Q: The target is a type II toxin-antitoxin system RelE/ParE family toxin from an Omnitrophica bacterium.

Target sequence: MRNIVILPSFERSLKKLTPQEKKQTAESLETFNGMLAFGHFPTGLGFKKINHDKYELRVTIRLRVVMKIEGDACYLVLVGNHDEVRRYLRNYR

Starting nanobody, numbered sequentially: EVQLVESGGGLVQAGGSLRLSCAASGSTLSDNANRWYRQAPGKQRELVASINSRGIIEYVDSVKGRFTISRDNAENTLYLQMNSLKPEDTAVYYCWDFDLNAGSIDYWGQGTQVTVSS

Predicted structure:
Amino acid sequence: MRNIVILPSFERSLKKLTPQEKKQTAESLETFNGMLAFGHFPTGLGFKKINHDKYELRVTIRLRVVMKIEGDACYLVLVGNHDEVRRYLRNYR
Amino acid sequence: EVQLVESGGGLVQAGGSLRLSCAASGSTLSDNANRWYRQAPGKQRELVASINSRGIIEYVDSVKGRFTISRDNAENTLYLQMNSLKPEDTAVYYCWDFDLNAGSIDYWGQGTQVTVSS
Repeated sequence: MRNIVILPSFERSLKKLTPQEKKQTAESLETFNGMLAFGHFPTGLGFKKINHDKYELRVTIRLRVVMKIEGDACYLVLVGNHDEVRRYLRNYR
Repeated sequence: EVQLVESGGGLVQAGGSLRLSCAASGSTLSDNANRWYRQAPGKQRELVASINSRGIIEYVDSVKGRFTISRDNAENTLYLQMNSLKPEDTAVYYCWDFDLNAGSIDYWGQGTQVTVSS
């Protein structure tokens, strides 16, 4: 069973979103969590590896969630646009 | 603050029925995904049934056709109707709520014991 853990960085980035963007983010994470809970790989969700331990889940054409996966834990790092994600990755590998 | 309180567990003979309830406060269940999990002695907690924010329902194979998950939006309550109970269904049953707006994503009840005697 995979646990989702919210990091302070994710909380800060989530607060910047519009109510609609927060709802879209919640629905995407709900779907992702549901597929993992039933033992399915989350294909078809715009889920991809972006470096050694970081993954991206696409929420909309402009919005994505960065997560770090270690063992049975999935750490939510950031939600943001393409430029925000790129800036994060440059600063934190 | 999200609180989930399960009730309706008890001792029942094989073939019998129970209805579990999970009353929620601090979260609107119908806006979220909700699930029932169970944990038998000496085993890991396992998923039983889910209903997502759009009302899409899914069951694990071992309970399909016997268990029904539902929500009462007016009462903000999640239910699990359990029919044709088997000794293998003996476990502590937990309510679960996925509420990102409440500041976390994993909210759990305290659990309710279900014991099915042969």

A: Nothing here is measured; all structures and effects on binding are computed predictions.

Q: Is the R35V/S104Q mutant expected to bind less well than the starting design?

A: Yes, far weaker binding is predicted. The binder's CDR1 Arg35 hydrogen-bonds to target Asn33, which valine's side chain cannot do, while CDR3 Ser104 only grazes target Ile6. The mutant cannot be placed reliably, so its contacts are unknown.

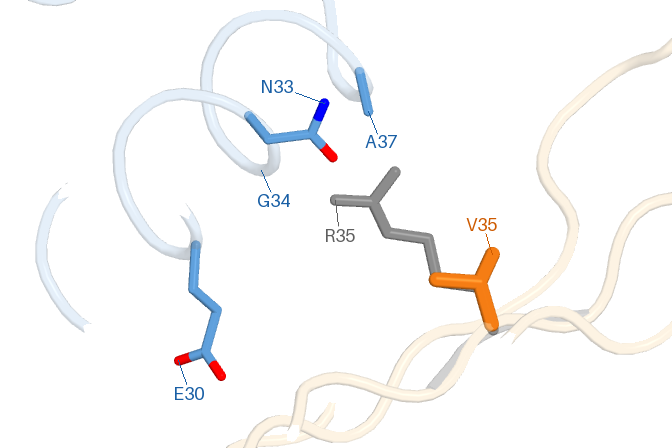
R35V, laid onto the earlier pose, near target Glu30, Asn33, Gly34 and Ala37, with the old side chain gray, the new orange and the target blue. Here and below, any dashes link polar atoms that lie close in one sampled model; some don't hold up in repeat predictions, and the text doesn't count them.

Q: R54S/G103L would impair recognition of the target. True?

A: True, predicted recognition is impaired. Serine at CDR2 position 54 gives up arginine's salt bridge to target Glu27, a plausible cost. In CDR3, Leu103 merely brushes target Ile6 and Glu11.

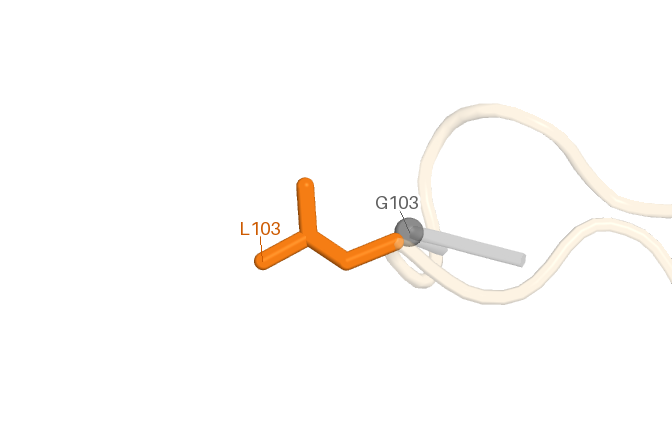
G103L, with no target residue close enough to be drawn.

Q: Compared with the running best, does R35T/F98W improve predicted binding?

A: No, predicted binding declines. Thr35 loses the bond to target Asn33. In CDR3, Phe98 lies against target Leu29, Glu30 and Asn33; the larger tryptophan reaches Ile4 but leaves Asn33. The binder shifts, forming new hydrogen bonds but loosening its hold on target Phe38.

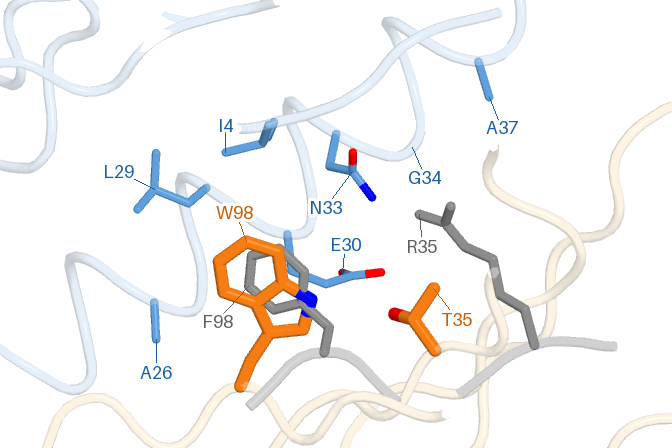
F98W and R35T among target Ile4, Ala26, Leu29, Glu30, Asn33, Gly34 and Ala37.

Q: Does R35S/S53A retain less predicted affinity than the running best?

A: Yes, it is predicted to retain far less, with no dependable binding position. Serine is probably too short to replace Arg35, and alanine lacks the hydroxyl that CDR2 Ser53 offers target Glu30. Either loss could matter.

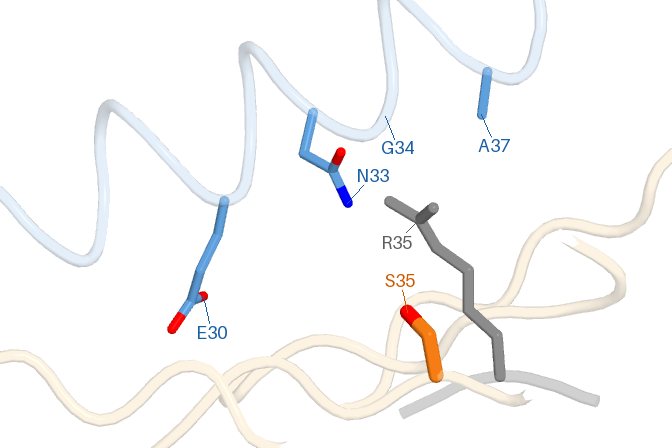
R35S near target Glu30, Asn33, Gly34 and Ala37.

Q: Is T28D/N52T predicted to lose or gain affinity?

A: It loses predicted affinity. CDR1 position 28 makes no lasting target contact either way, and CDR2 position 52 skims target Glu30 as asparagine or threonine. The contacts don't explain the decline.

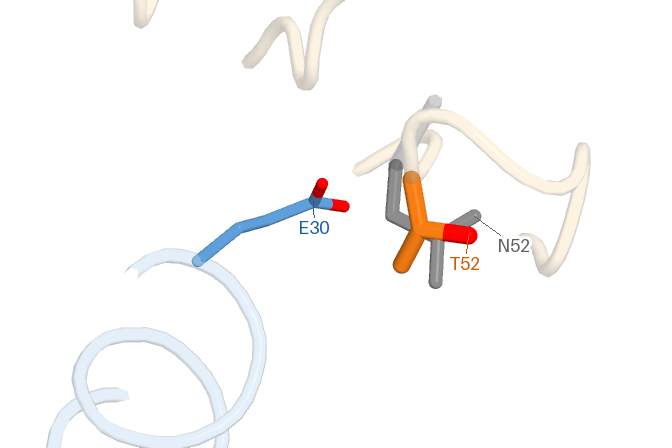
N52T beside target Glu30.

Q: Would one expect S53V/F98W to bind less well than the running best?

A: Yes, weaker binding is expected. Val53 rests against target Glu27 and Glu30 but loses serine's hydrogen bonds to Glu30. Trp98 keeps phenylalanine's partners and adds target Ile4. Extra contact may not repay burying a carboxylate beside a nonpolar side chain.

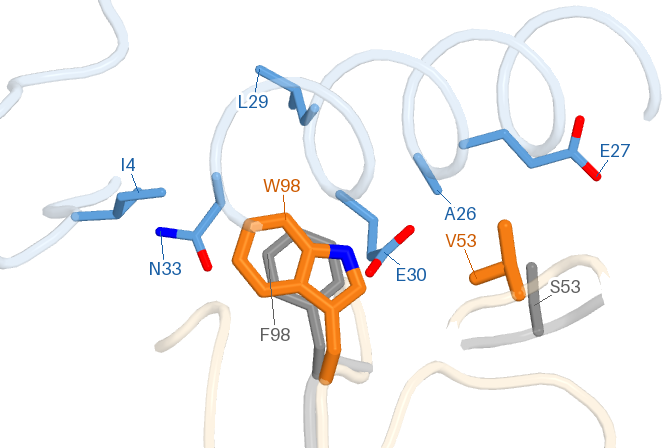
F98W and S53V with target Ile4, Ala26, Glu27, Leu29, Glu30 and Asn33.

Q: R35F/N52R would impair recognition. True?

A: True, predicted recognition is severely impaired, and the binder's placement is uncertain. Phenylalanine cannot supply Arg35's hydrogen bond to target Asn33. Arg52 might in principle pair with target Glu30, but there is no sign of a rescue.

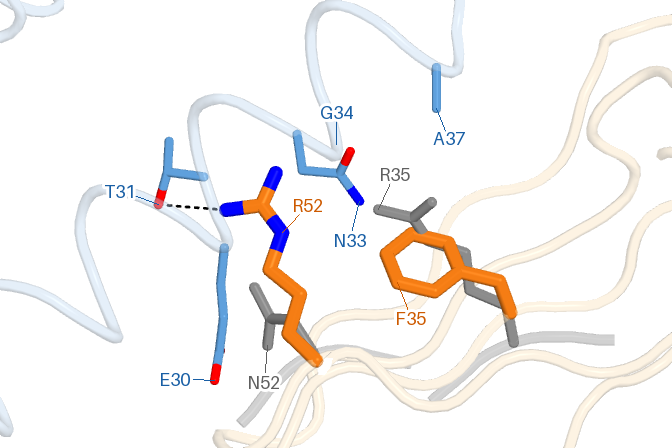
R35F and N52R near target Glu30, Thr31, Asn33, Gly34 and Ala37.

Q: Does R54Y/G103E improve on the running best?

A: No, predicted binding declines sharply, leaving no trustworthy arrangement. Tyrosine removes the positive charge that pairs with target Glu27, and Glu103 puts a negative charge where glycine skirts target Glu11. Both may suit these acidic residues poorly.

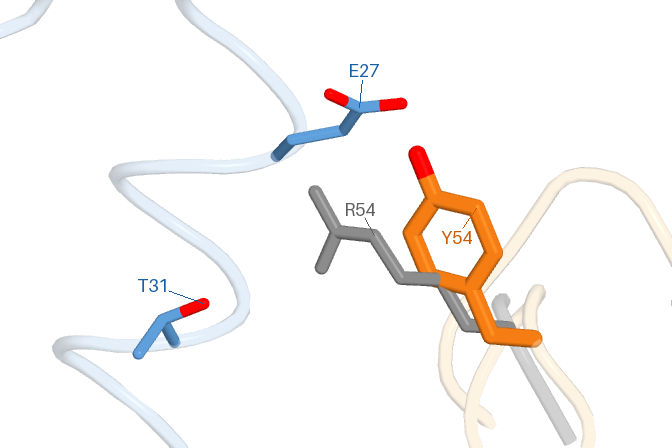
R54Y, laid onto the earlier pose, near target Glu27 and Thr31.

Q: Does G103R/S104R retain less predicted affinity than the running best?

A: No, it is predicted to hold more, and becomes the running best. The contacts hardly explain this: Arg103 grazes target Ile6 and Glu11, Arg104 grazes Ile6 as serine did, and binder Phe98 loses touch with target Asn33. Attraction toward Glu11 is possible, though no salt bridge appears.

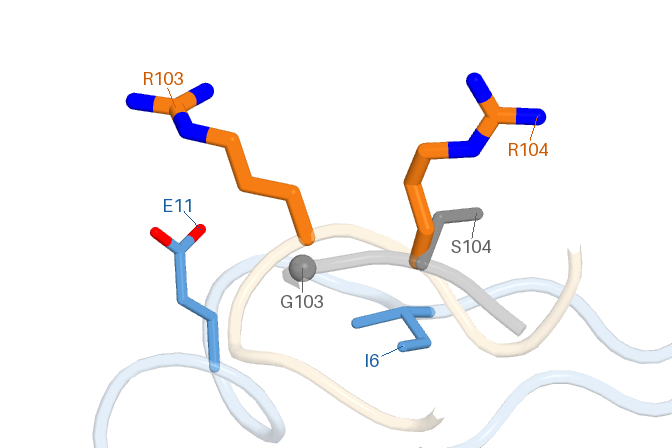
G103R and S104R near target Ile6 and Glu11.

Q: Does L100M/R103H lose or gain computed affinity against that design?

A: Neither, by prediction, so the running best stands. CDR3 Leu100 nestles against target Leu14 and Ala26, and flexible methionine also reaches Thr25 and Leu29. His103 keeps arginine's glancing contacts. Arginine may be dispensable there, unless the two mutations offset each other.

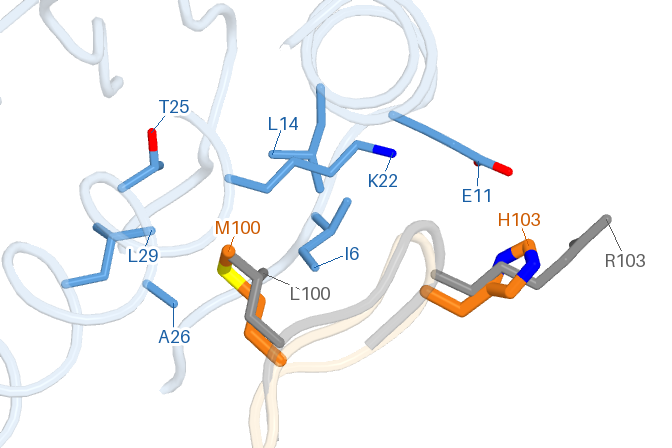
L100M and R103H with target Ile6, Glu11, Leu14, Lys22, Thr25, Ala26 and Leu29.

Q: Is R35N/I105A expected to bind less well than the running best?

A: Yes, much weaker binding is predicted, with no convincing fit. Asparagine is polar but lacks Arg35's reach toward target Asn33. Alanine removes most of CDR3 Ile105, which covers Ile4 and Ile6 on a target strand, so hydrophobic contact probably suffers too.

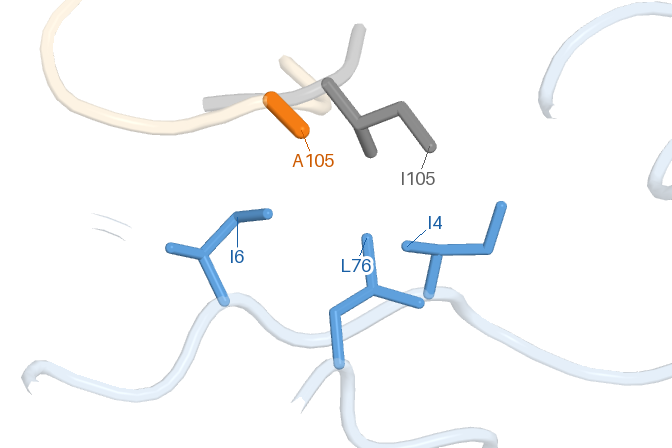
I105A facing target Ile4, Ile6 and Leu76.

Q: N52T/R104G would impair recognition. True?

A: True, predicted recognition suffers. Thr52 still skims target Glu30 and Gly104 still skims target Ile6, but binder Ala33 loses its backbone hydrogen bond to Glu30. Both N52T mutants fare worse, suggesting asparagine helps support this region, though neither isolates it.

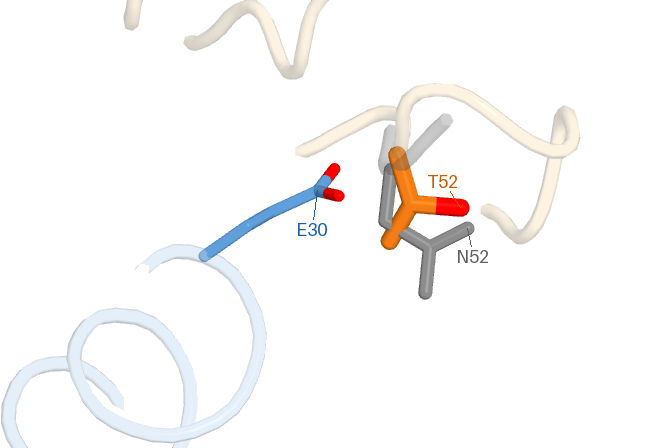
N52T next to target Glu30.

Q: Does N32H/W96T improve predicted binding over the running best?

A: No, predicted binding falls steeply. CDR1 His32 brushes target Glu30 as asparagine did, but threonine loses the contact of CDR3 Trp96 with target Asn33. Hydrogen bonds from binder Arg35 to Asn33 and binder Glu58 to target His40 also vanish. The large ring may brace this part of the interface.

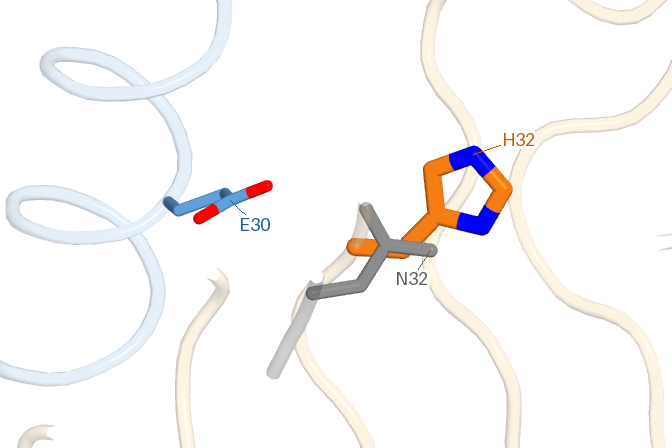
N32H beside target Glu30.

Q: Does S53N/L100I retain less computed affinity?

A: Yes, far less is predicted, and no clear binding mode emerges. Asparagine may not reproduce Ser53's compact bonding to target Glu30. Isoleucine branches nearer the backbone than leucine or methionine, and may fit poorly against target Leu14 and Ala26.

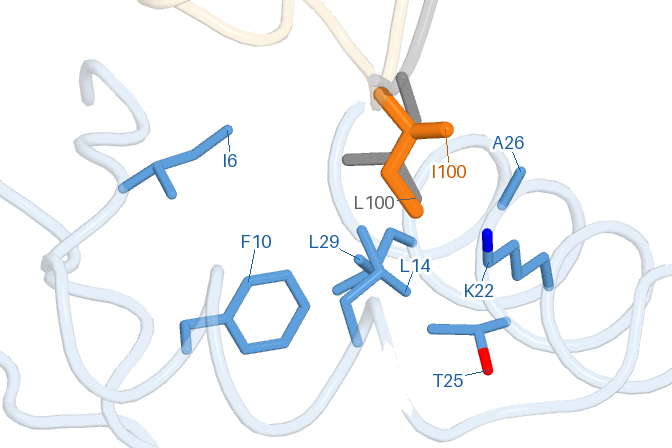
L100I among target Ile6, Phe10, Leu14, Lys22, Thr25, Ala26 and Leu29.

Q: Is S53P/E58R predicted to lose or gain affinity?

A: It loses a great deal of predicted affinity and cannot be positioned with confidence. Proline has neither the hydroxyl nor the backbone NH to offer target Glu30. Arginine reverses the charge of CDR2 Glu58, which leans on target Phe38 and hydrogen-bonds to His40.

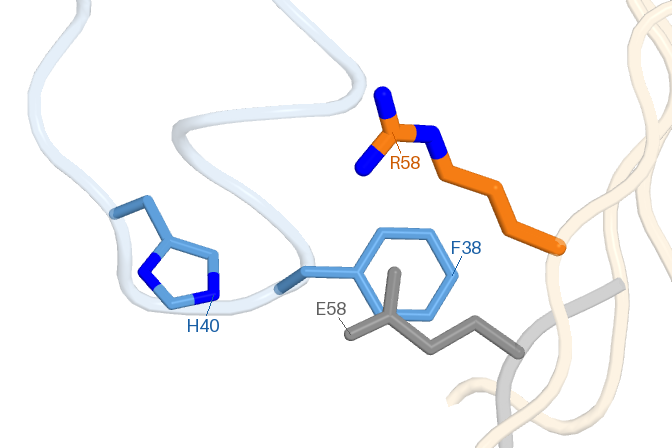
E58R near target Phe38 and His40.

Q: Would one expect E58T/A102N to bind less well than the running best?

A: Yes, far weaker binding is expected. Thr58 loses both target Phe38 and His40, perhaps because it is too short. In CDR3, Asn102 keeps alanine's faint contact with target Ile6 but not Glu11. Binder Ala33 also loses its bond to target Glu30, and framework Leu47 leaves target Ala37.

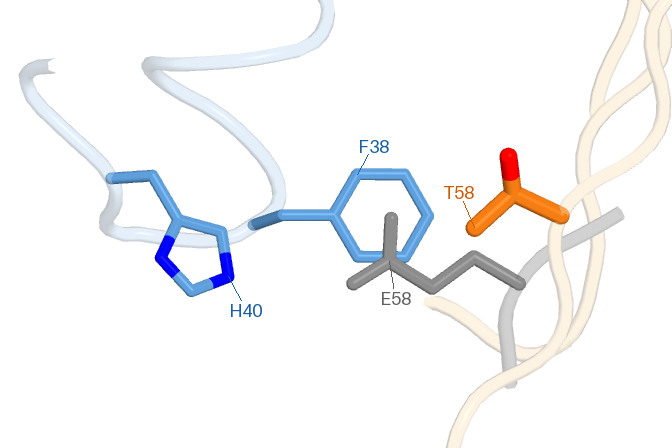
E58T near target Phe38 and His40.

Q: D99K/N101T would impair recognition. True?

A: Not true; predicted recognition improves, making this the running best. CDR3 position 99 has no stable target contact before or after, and Thr101 adds only a light touch on target Leu14 to asparagine's on Ile6. However, binder Phe98 regains target Asn33 and binder Leu100 reaches target Leu29, so the pair may seat the loop better.

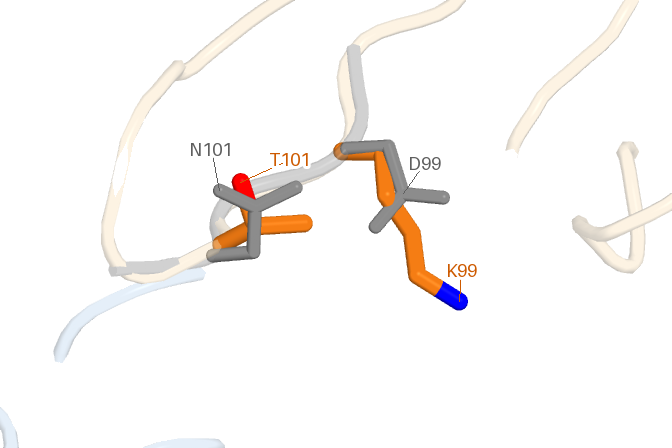
N101T and D99K, with no target residue close enough to be drawn.

Q: Which design is best overall?

A: The one carrying D99K/N101T/G103R/S104R. It is predicted to bind far better than the start, with moderate confidence in its interface.

Its sequence: EVQLVESGGGLVQAGGSLRLSCAASGSTLSDNANRWYRQAPGKQRELVASINSRGIIEYVDSVKGRFTISRDNAENTLYLQMNSLKPEDTAVYYCWDFKLTARRIDYWGQGTQVTVSS

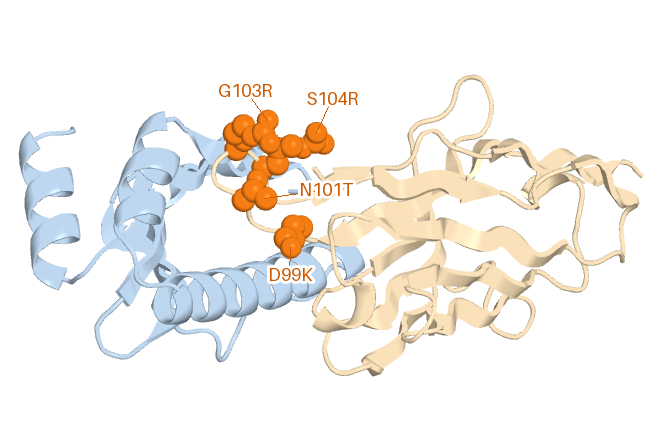
The final complex, with the target pale blue, the binder pale orange and side chains that differ from the start as orange spheres.

Q: What does this target want from a binder?

A: The predictions favor hydrophobic CDR3 side chains: Phe98 on target Leu29, Glu30 and Asn33, leucine or possibly methionine at 100 against target Leu14, Thr25, Ala26 and Leu29, and Ile105 over target Ile4 and Ile6. Binder Leu47, Ser50 and Glu58 cover target Phe38.

They also favor precise polar partners: Ser53 and the Ala33 backbone for target Glu30, long Arg35 with bulky Trp96 for target Asn33, and Glu58 for target His40. Both improvements add positive charge to CDR3 positions with little direct contact, though charge is not established as the cause.

The predictions argue against replacing binder Arg35, Ser53 or Glu58, or shrinking Trp96 or Ile105. Mutants that replace Asn52 or Arg54, or enlarge Phe98, also fare worse, although Arg54's salt bridge is not among the final contacts. Every mutation comes paired with another, so these individual preferences remain inferences.